# A nanobody against a bacterial cupin domain

The target, from a bacterial cupin type-1 domain-containing protein: MLNVLQGIPYQAEGMGKRKLVDEKHLLVMQIALRAGQAVPQHNANSNVHLLVLSGEVTVTIDNDGHMLKQGDLLAVAFKSAMSIKNIGAQEATFLVIKTPNPCEMQK

The starting nanobody: QVQLQESGGGLVQAGGSLRLSCKASGIIFSDDVMTWYRQAPGKERELVALIDIRSSTYTVDSVKGRFTISRDNVQNTVYLEMNNLKPEDTAVYYCNADLPFEPEEYWGQGTQVTVSS

This is the structural model for those sequences.
């Protein structure tokens, strides 16, 4: 049993991340952003769901902005361009849930 | 396997120019953020520049206006064009593929840039 609210990998420089699940059908990463930190724009390499565990983040998907707060779940389709920024004053952490594991998408 | 290979370093006089290249393989280059870092002797590695999938760029203030990052998605190569080089730019320059939601980071072996006064 893992408590994802313990040992959250915040970093002084750049986003923090850790792997929670790495299986054929599922990759789960946890992302930690201090105030002002961001995830630069990239294309989703699988079908993604973002789940905010604490704090708030702004997610941009193909030019559409979404403000996510604790408990919000957002789907991001494969190949969508996404970026994420913590524009607030507090730390934020969220799960990135990928189905299937991206290694299964590269065929 | 992901492989990053830097090139283009060398010795140059202050005020001179160099272009660094980093060729990537084993990733879908057009989907990922590419970054240059540098590490001077006795100092921590520091961010220099990054470029996202839309070719939007960020450069740190100490090199803004002098260094330009760019990418060629056909050649799977990221570039750092360095102009008006100063002795304080002397460092090993590293290419990095930051796959934001993946557990691994990938680094090249680095290329030395030495700027003489």
């Amino acid at each position: 049993m893992l408590n994802v609210l313990q040992g959250i990998p915040y970093q002084a420089e750049g986003m923090g991340k850790r792997k929670l699940v790495d299986e054929k059908h599922l990759l789960v990463m946890q992302i930690a952003l201090r105030a002002g930190q961001a995830v630069p724009q990239h294309n989703a390499n699988s079908n993604v769901h973002l789940l905010v565990l604490s704090g708030e983040v702004t997610v941009t998907i193909d030019n559409d902005g979404h403000m996510l707060k604790q408990g919000d779940l957002l789907a991001v389709a494969f190949k969508s361009a996404m970026s994420i920024k913590n524009i607030g004053a507090q730390e934020a952490t969220f799960l990135v849930i990928k189905t299937p594991n991206p290694c299964e998408m590269q065929k | 396997q992901v492989q990053l290979q830097e090139s283009g370093g060398g010795l140059v006089q202050a005020g001179g120019s160099l272009r660094l290249s980093c060729k990537a393989s084993g990733i879908i280059f057009s989907d990922d953020v590419m970054t240059w870092y540098r590490q001077a002797p006795g100092k921590e590695r520091e961010l220099v520049a990054l470029i996202d999938i839309r070719s939007s760029t960020y450069t740190v203030d100490s090199v803004k206006g002098r260094f330009t990052i760019s990418r060629d998605n056909v050649q799977n190569t990221v570039y750092l064009e360095m102009n008006n080089l100063k002795p304080e730019d002397t460092a090993v320059y590293y290419c990095n593929a930051d796959l934001p939601f993946e557990p691994e980071e990938y680094w090249g072996q680095g290329t030395q840039v030495t700027v003489s006064s």

Everything said here about structure and binding comes from computation, not measurement. Residues are numbered sequentially along each chain, without an antibody numbering scheme.

The site lies mostly on the target's β-strands. The binder's CDR3 loop reaches a hydrophobic pocket lined by target residues including I31, V39, M82 and V96, with K17, N45 and K98 nearby. CDR1 and CDR2 meet the target's stretch from P40 to N43. Each mutant is made from the current lead, the best design so far, and compared with it.

## CDR3 and the target's lysines

The first mutant is D98G+E105Q, in CDR3. The binder's D98 forms a salt bridge with target K17, which E105 only grazes. Predicted engagement of the target intensifies, and this becomes the current lead. G98 makes no lasting contact and Q105 still grazes K17, but the binder's L99 now rests on target H42 and N45, and its P100 backbone hydrogen-bonds to K17. Glycine may let the loop settle differently, although neither substitution can be credited alone.

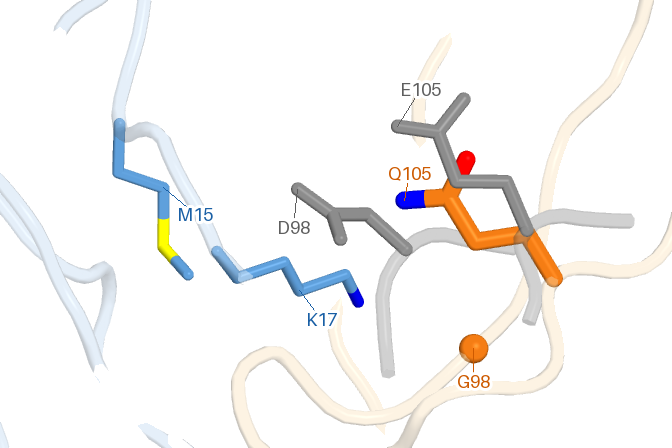
D98G+E105Q beside target M15 and K17, with old side chains in gray, new ones in orange and target residues in blue. In every panel, a dashed line is a polar contact in that particular model; only those that persist from model to model count as bonds in the text.

E102D shortens a CDR3 side chain that pairs with target K98, hydrogen-bonds to N45 and touches the target's P102, while its backbone bonds to K17. If this substitution is made, the binder is predicted to bind better, so it is carried forward. Aspartate keeps the polar bonds and gives up the proline contact. The shorter acid may hold those bonds with less loss of freedom, apparently outweighing a lost backbone bond from binder F101 to K98 and the approach of binder E104 to the like-charged target D22.

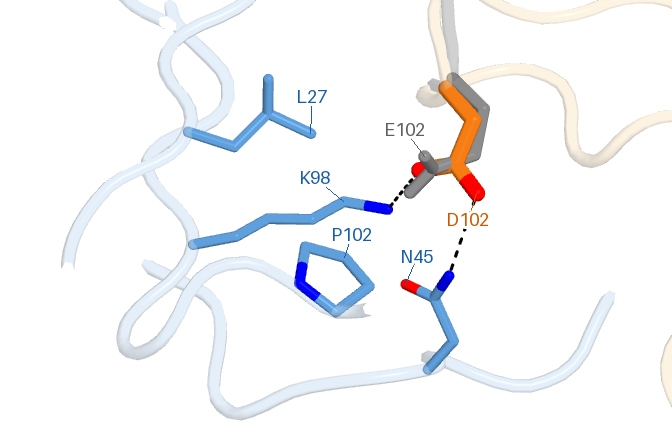
E102D with target L27, N45, K98 and P102.

D102Y replaces that aspartate, the partner of target N45 and K98, with an aromatic ring. The substitution is expected to weaken the complex greatly. Tyrosine keeps the backbone bond to K17 and lies against target L27 and P102, but both side-chain bonds disappear. The added packing seems a poor trade for charge pairing.

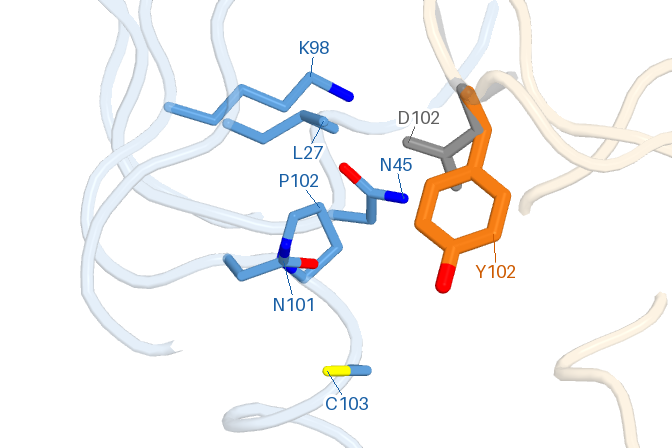
D102Y with target L27, N45, K98 and P102.

D102V puts a small, branched hydrocarbon in the same place beside target N45 and K98. Per the model, it probably impairs recognition severely. No reliable binding arrangement emerges, so its contacts are unknown. Valine and tyrosine differ greatly in size but both lack the carboxylate, which suggests that the acid is what matters.

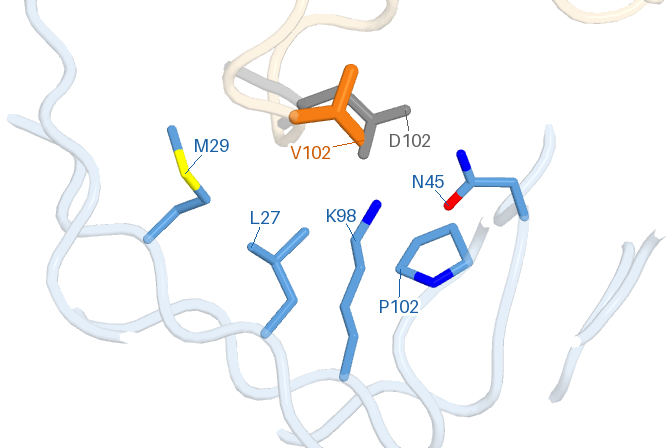
D102V with target L27, M29, N45 and K98.

## CDR2 and the center of CDR3

P100A removes a CDR3 proline that sits against target M15, V39 and H42 and bonds to K17 through its backbone. With alanine in place, predicted binding is far weaker than for the current lead. The backbone bond and the M15 contact survive, but V39 and H42 are released, and the binder's neighboring F101 loses target M15 and F94. Proline probably both fills this spot and shapes the loop.

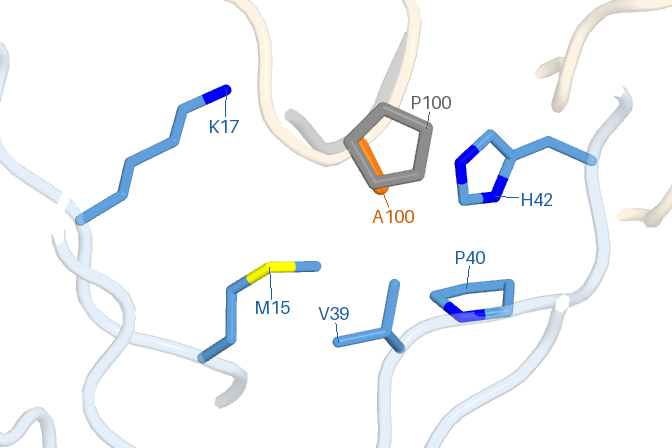
P100A with target M15, K17, V39 and H42.

I53V+D102E trims a CDR2 isoleucine lying on target Q41 and H42, and restores the longer acid opposite K98. Predicted engagement wanes sharply, and the mutant cannot be placed on the target with any certainty. It differs only by I53V from the earlier lead that carried E102, so the smaller side chain at 53 probably contributes beyond the cost of the glutamate.

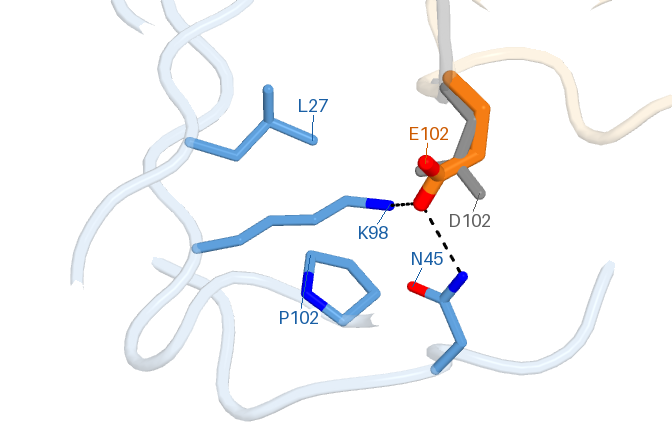
D102E with target L27, N45, K98 and P102.

D52N neutralizes a CDR2 aspartate that rests against target Q41. If it is made, the binder is expected to bind much worse. The prediction settles on no dependable complex. The aspartate's modest contact does not explain so large an effect; it may help organize CDR2 itself.

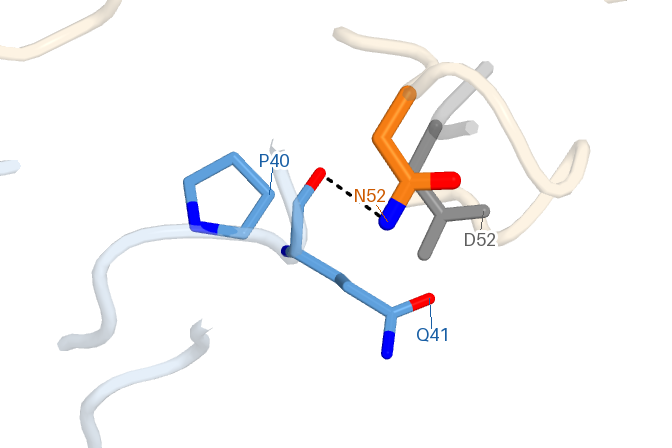
D52N with target P40 and Q41.

F101Y+D102L changes adjacent CDR3 residues. The binder's F101 occupies the pocket among target M15, I31, V39, H42, M82, I84, F94 and V96, while D102 bonds to N45 and K98. The pair is expected to weaken the complex drastically, and its docking is unresolved. Burying a hydroxyl could be costly, but losing the acid, as in earlier mutants, might account for the result by itself.

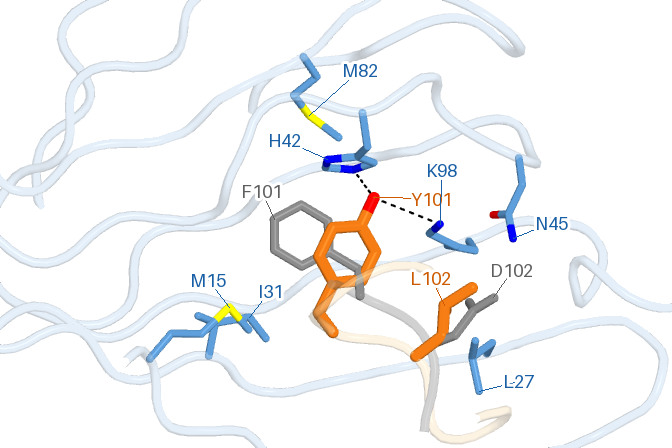
F101Y+D102L with target I31, H42, N45, M82 and K98.

P100L offers a larger hydrophobic side chain where proline meets target M15, V39 and H42. Per the model, it probably impairs recognition, though less than alanine does. Leucine retains V39, H42 and the backbone bond to K17, and trades M15 for P40. The binder's L99 loses target H42, and F101 loses F94. Bulk seems to replace some of proline's packing without reproducing its hold on the loop.

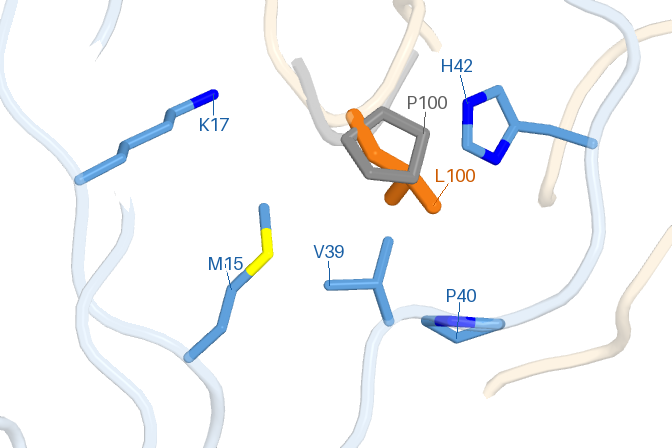
P100L with target M15, V39, P40 and H42.

R54G removes a CDR2 side chain that leans on target Q41. With glycine in place, predicted binding is about the same as for the current lead, which is retained. G54 bonds to Q41 through its backbone, and the binder's D52 gains a hydrogen bond to the Q41 backbone. These bonds may offset the lost packing.

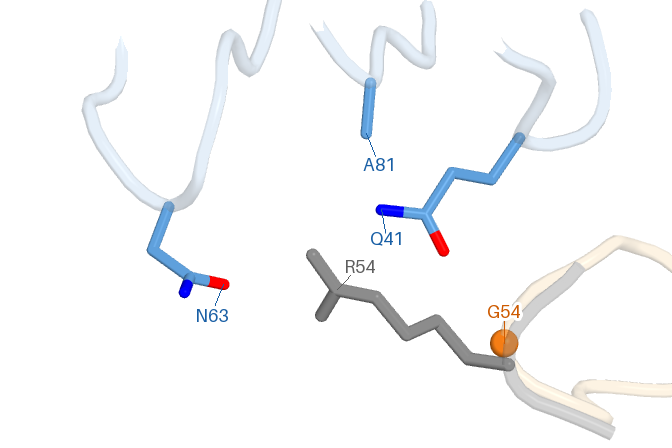
R54G with target Q41, N63 and A81.

## The pocket and the surrounding surface

P103F enlarges a CDR3 proline that covers target K19, L27 and M29. Predicted engagement wanes steeply. Phenylalanine keeps K19 and M29 but loses L27, and the binder's F101 slips away from target M15. The compact proline probably suits this surface and constrains the loop in a way the aromatic ring cannot.

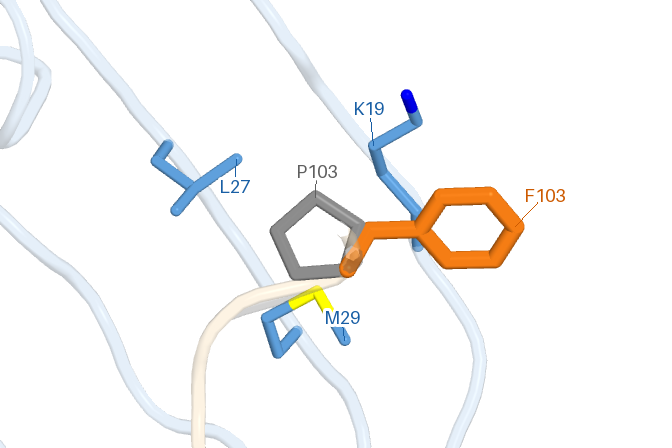
P103F with target K19, L27 and M29.

I53L moves the branch point of the CDR2 side chain that touches target Q41 and H42. If it is made, the binder is predicted to bind worse. Leucine still touches both, but the binder's D31 in CDR1 loses its backbone bond with target N43 and its salt bridge with K79, and F101 loses M15. Together with the valine mutant, this suggests that isoleucine's exact shape helps seat the neighboring loops.

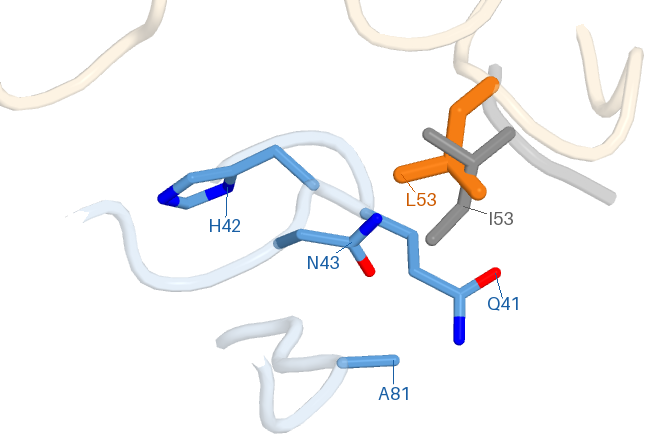
I53L with target Q41, H42, N43 and A81.

D52T+D102Y replaces both the CDR2 aspartate against target Q41 and the CDR3 aspartate bonded to N45 and K98. The combination is expected to weaken the complex greatly, and it yields no trustworthy arrangement. D102Y alone is already very unfavorable but can still be placed, so threonine at 52 may add to the damage.

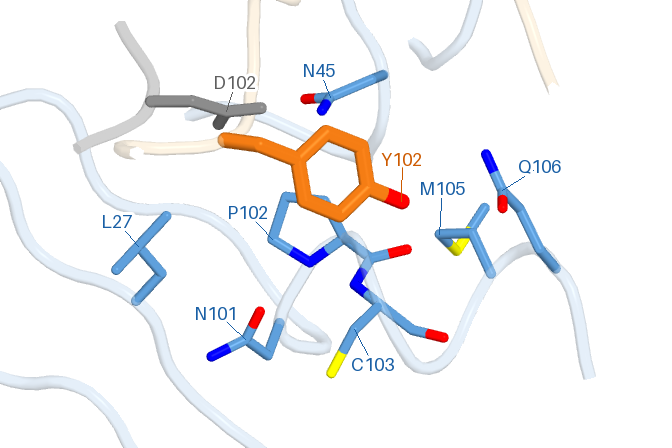
D102Y with target L27, N45 and P102, the mutant being laid onto the earlier design's pose.

D31S+F101W shrinks the CDR1 aspartate that bonds to target N43 and K79, and enlarges the phenylalanine in the pocket. Per the model, the pair probably impairs recognition severely. Serine keeps the N43 bonds but loses the K79 salt bridge, while tryptophan retains the pocket contacts and also reaches target K98. Crowding, the lost charge or both could be responsible.

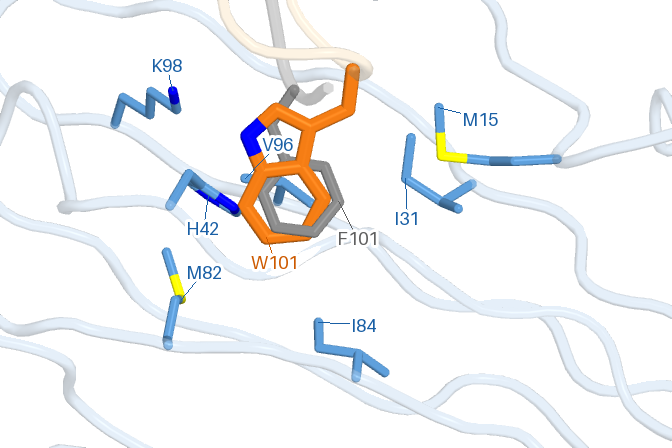
F101W with target M15, I31, H42, M82, V96 and K98.

F101L puts a smaller, aliphatic side chain where phenylalanine spans the pocket, touching target M15, I84 and F94 among others. With leucine in place, predicted binding is stronger, and this mutant becomes the current lead. Leucine gives up those contacts but keeps I31, V39, H42, M82 and V96. Its backbone bonds to target K98, and the binder's P100 regains target P40. The smaller residue probably lets the loop seat more closely.

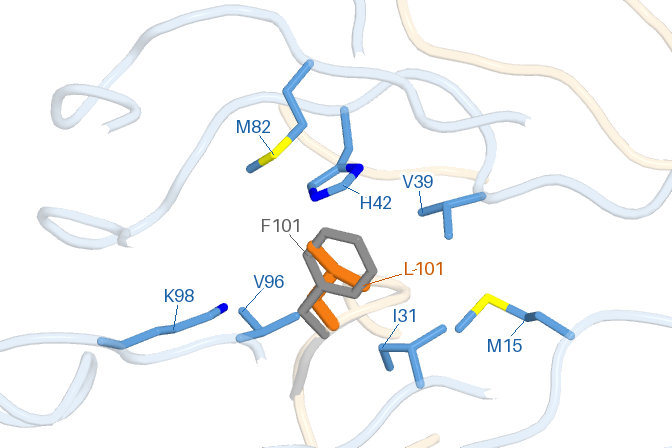
F101L with target I31, V39, H42, M82, V96 and K98.

D31N neutralizes the CDR1 aspartate, which in this lead holds target N43 through backbone and side-chain hydrogen bonds. Predicted engagement wanes, and the substitution is not kept. Asparagine only brushes N43, and the binder's I53 loses a backbone bond with target Q41. New contacts, including one from binder Y58 to target E13, apparently fail to compensate. The carboxylate may be the better hydrogen-bond acceptor for N43.

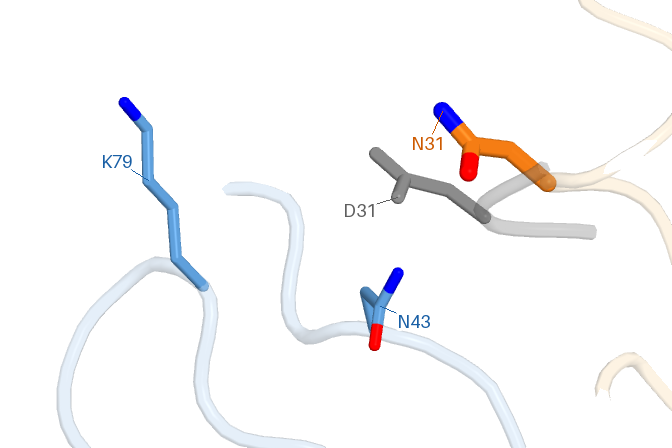
D31N with target N43 and K79.

P100R introduces a long, charged side chain where proline touches target M15, V39, P40 and H42. If it is made, the binder is expected to bind much worse. No well-defined complex is obtained. As with alanine and leucine, the ring's constraint is lost, and a positive charge near target K17 may add to the cost.

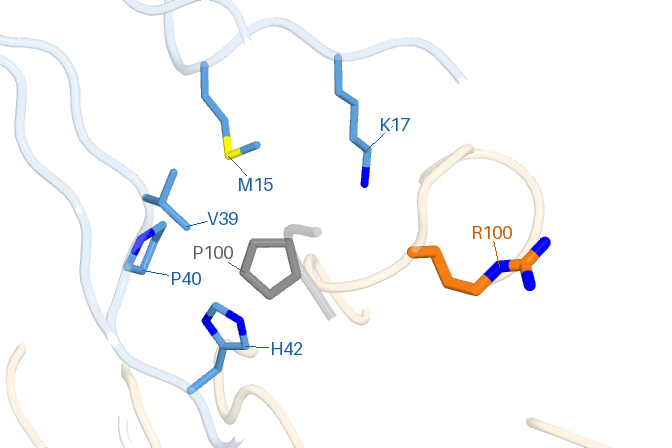
P100R with target M15, K17, V39, P40 and H42, the mutant being laid onto the earlier design's pose.

## What the target wants from a binder

The best design is D98G+F101L+E102D+E105Q, which has a confidently modelled interface and is predicted to bind far better than the starting nanobody.

Its sequence: QVQLQESGGGLVQAGGSLRLSCKASGIIFSDDVMTWYRQAPGKERELVALIDIRSSTYTVDSVKGRFTISRDNVQNTVYLEMNNLKPEDTAVYYCNAGLPLDPEQYWGQGTQVTVSS

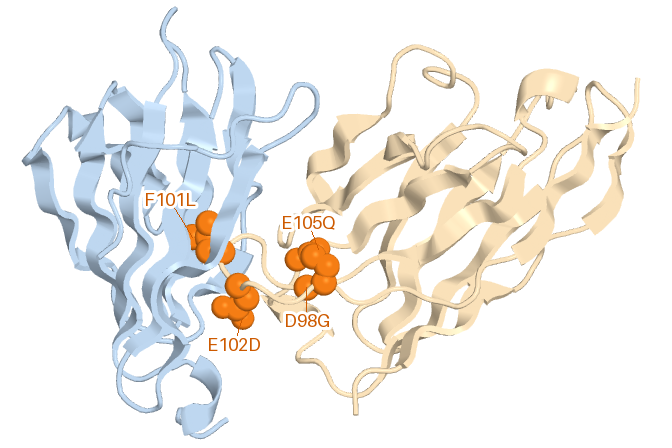
The whole final complex, with the target in pale blue, the binder in pale orange and side chains that differ from the start as orange spheres.

The predictions favor a binder whose CDR3 positions 100 to 103 carry the interface. Position 101 needs a hydrophobic side chain for the target's I31, V39, M82 and V96, with leucine preferred to phenylalanine despite its smaller reach. Position 102 needs an acid, preferably aspartate, for target N45 and K98. Prolines suit the flanking positions 100 and 103. Glycine at 98 and glutamine at 105 are favored as a pair, even at the cost of a salt bridge to target K17.

Along the target's P40 to N43 stretch, the predictions favor aspartate at binder positions 31 and 52 and isoleucine at 53, while position 54 tolerates glycine. They argue against neutralizing the aspartates at 31, 52 or 102, replacing either proline, or reshaping I53. Larger aromatics at 101 appear only in unfavorable combinations, so they remain doubtful rather than excluded.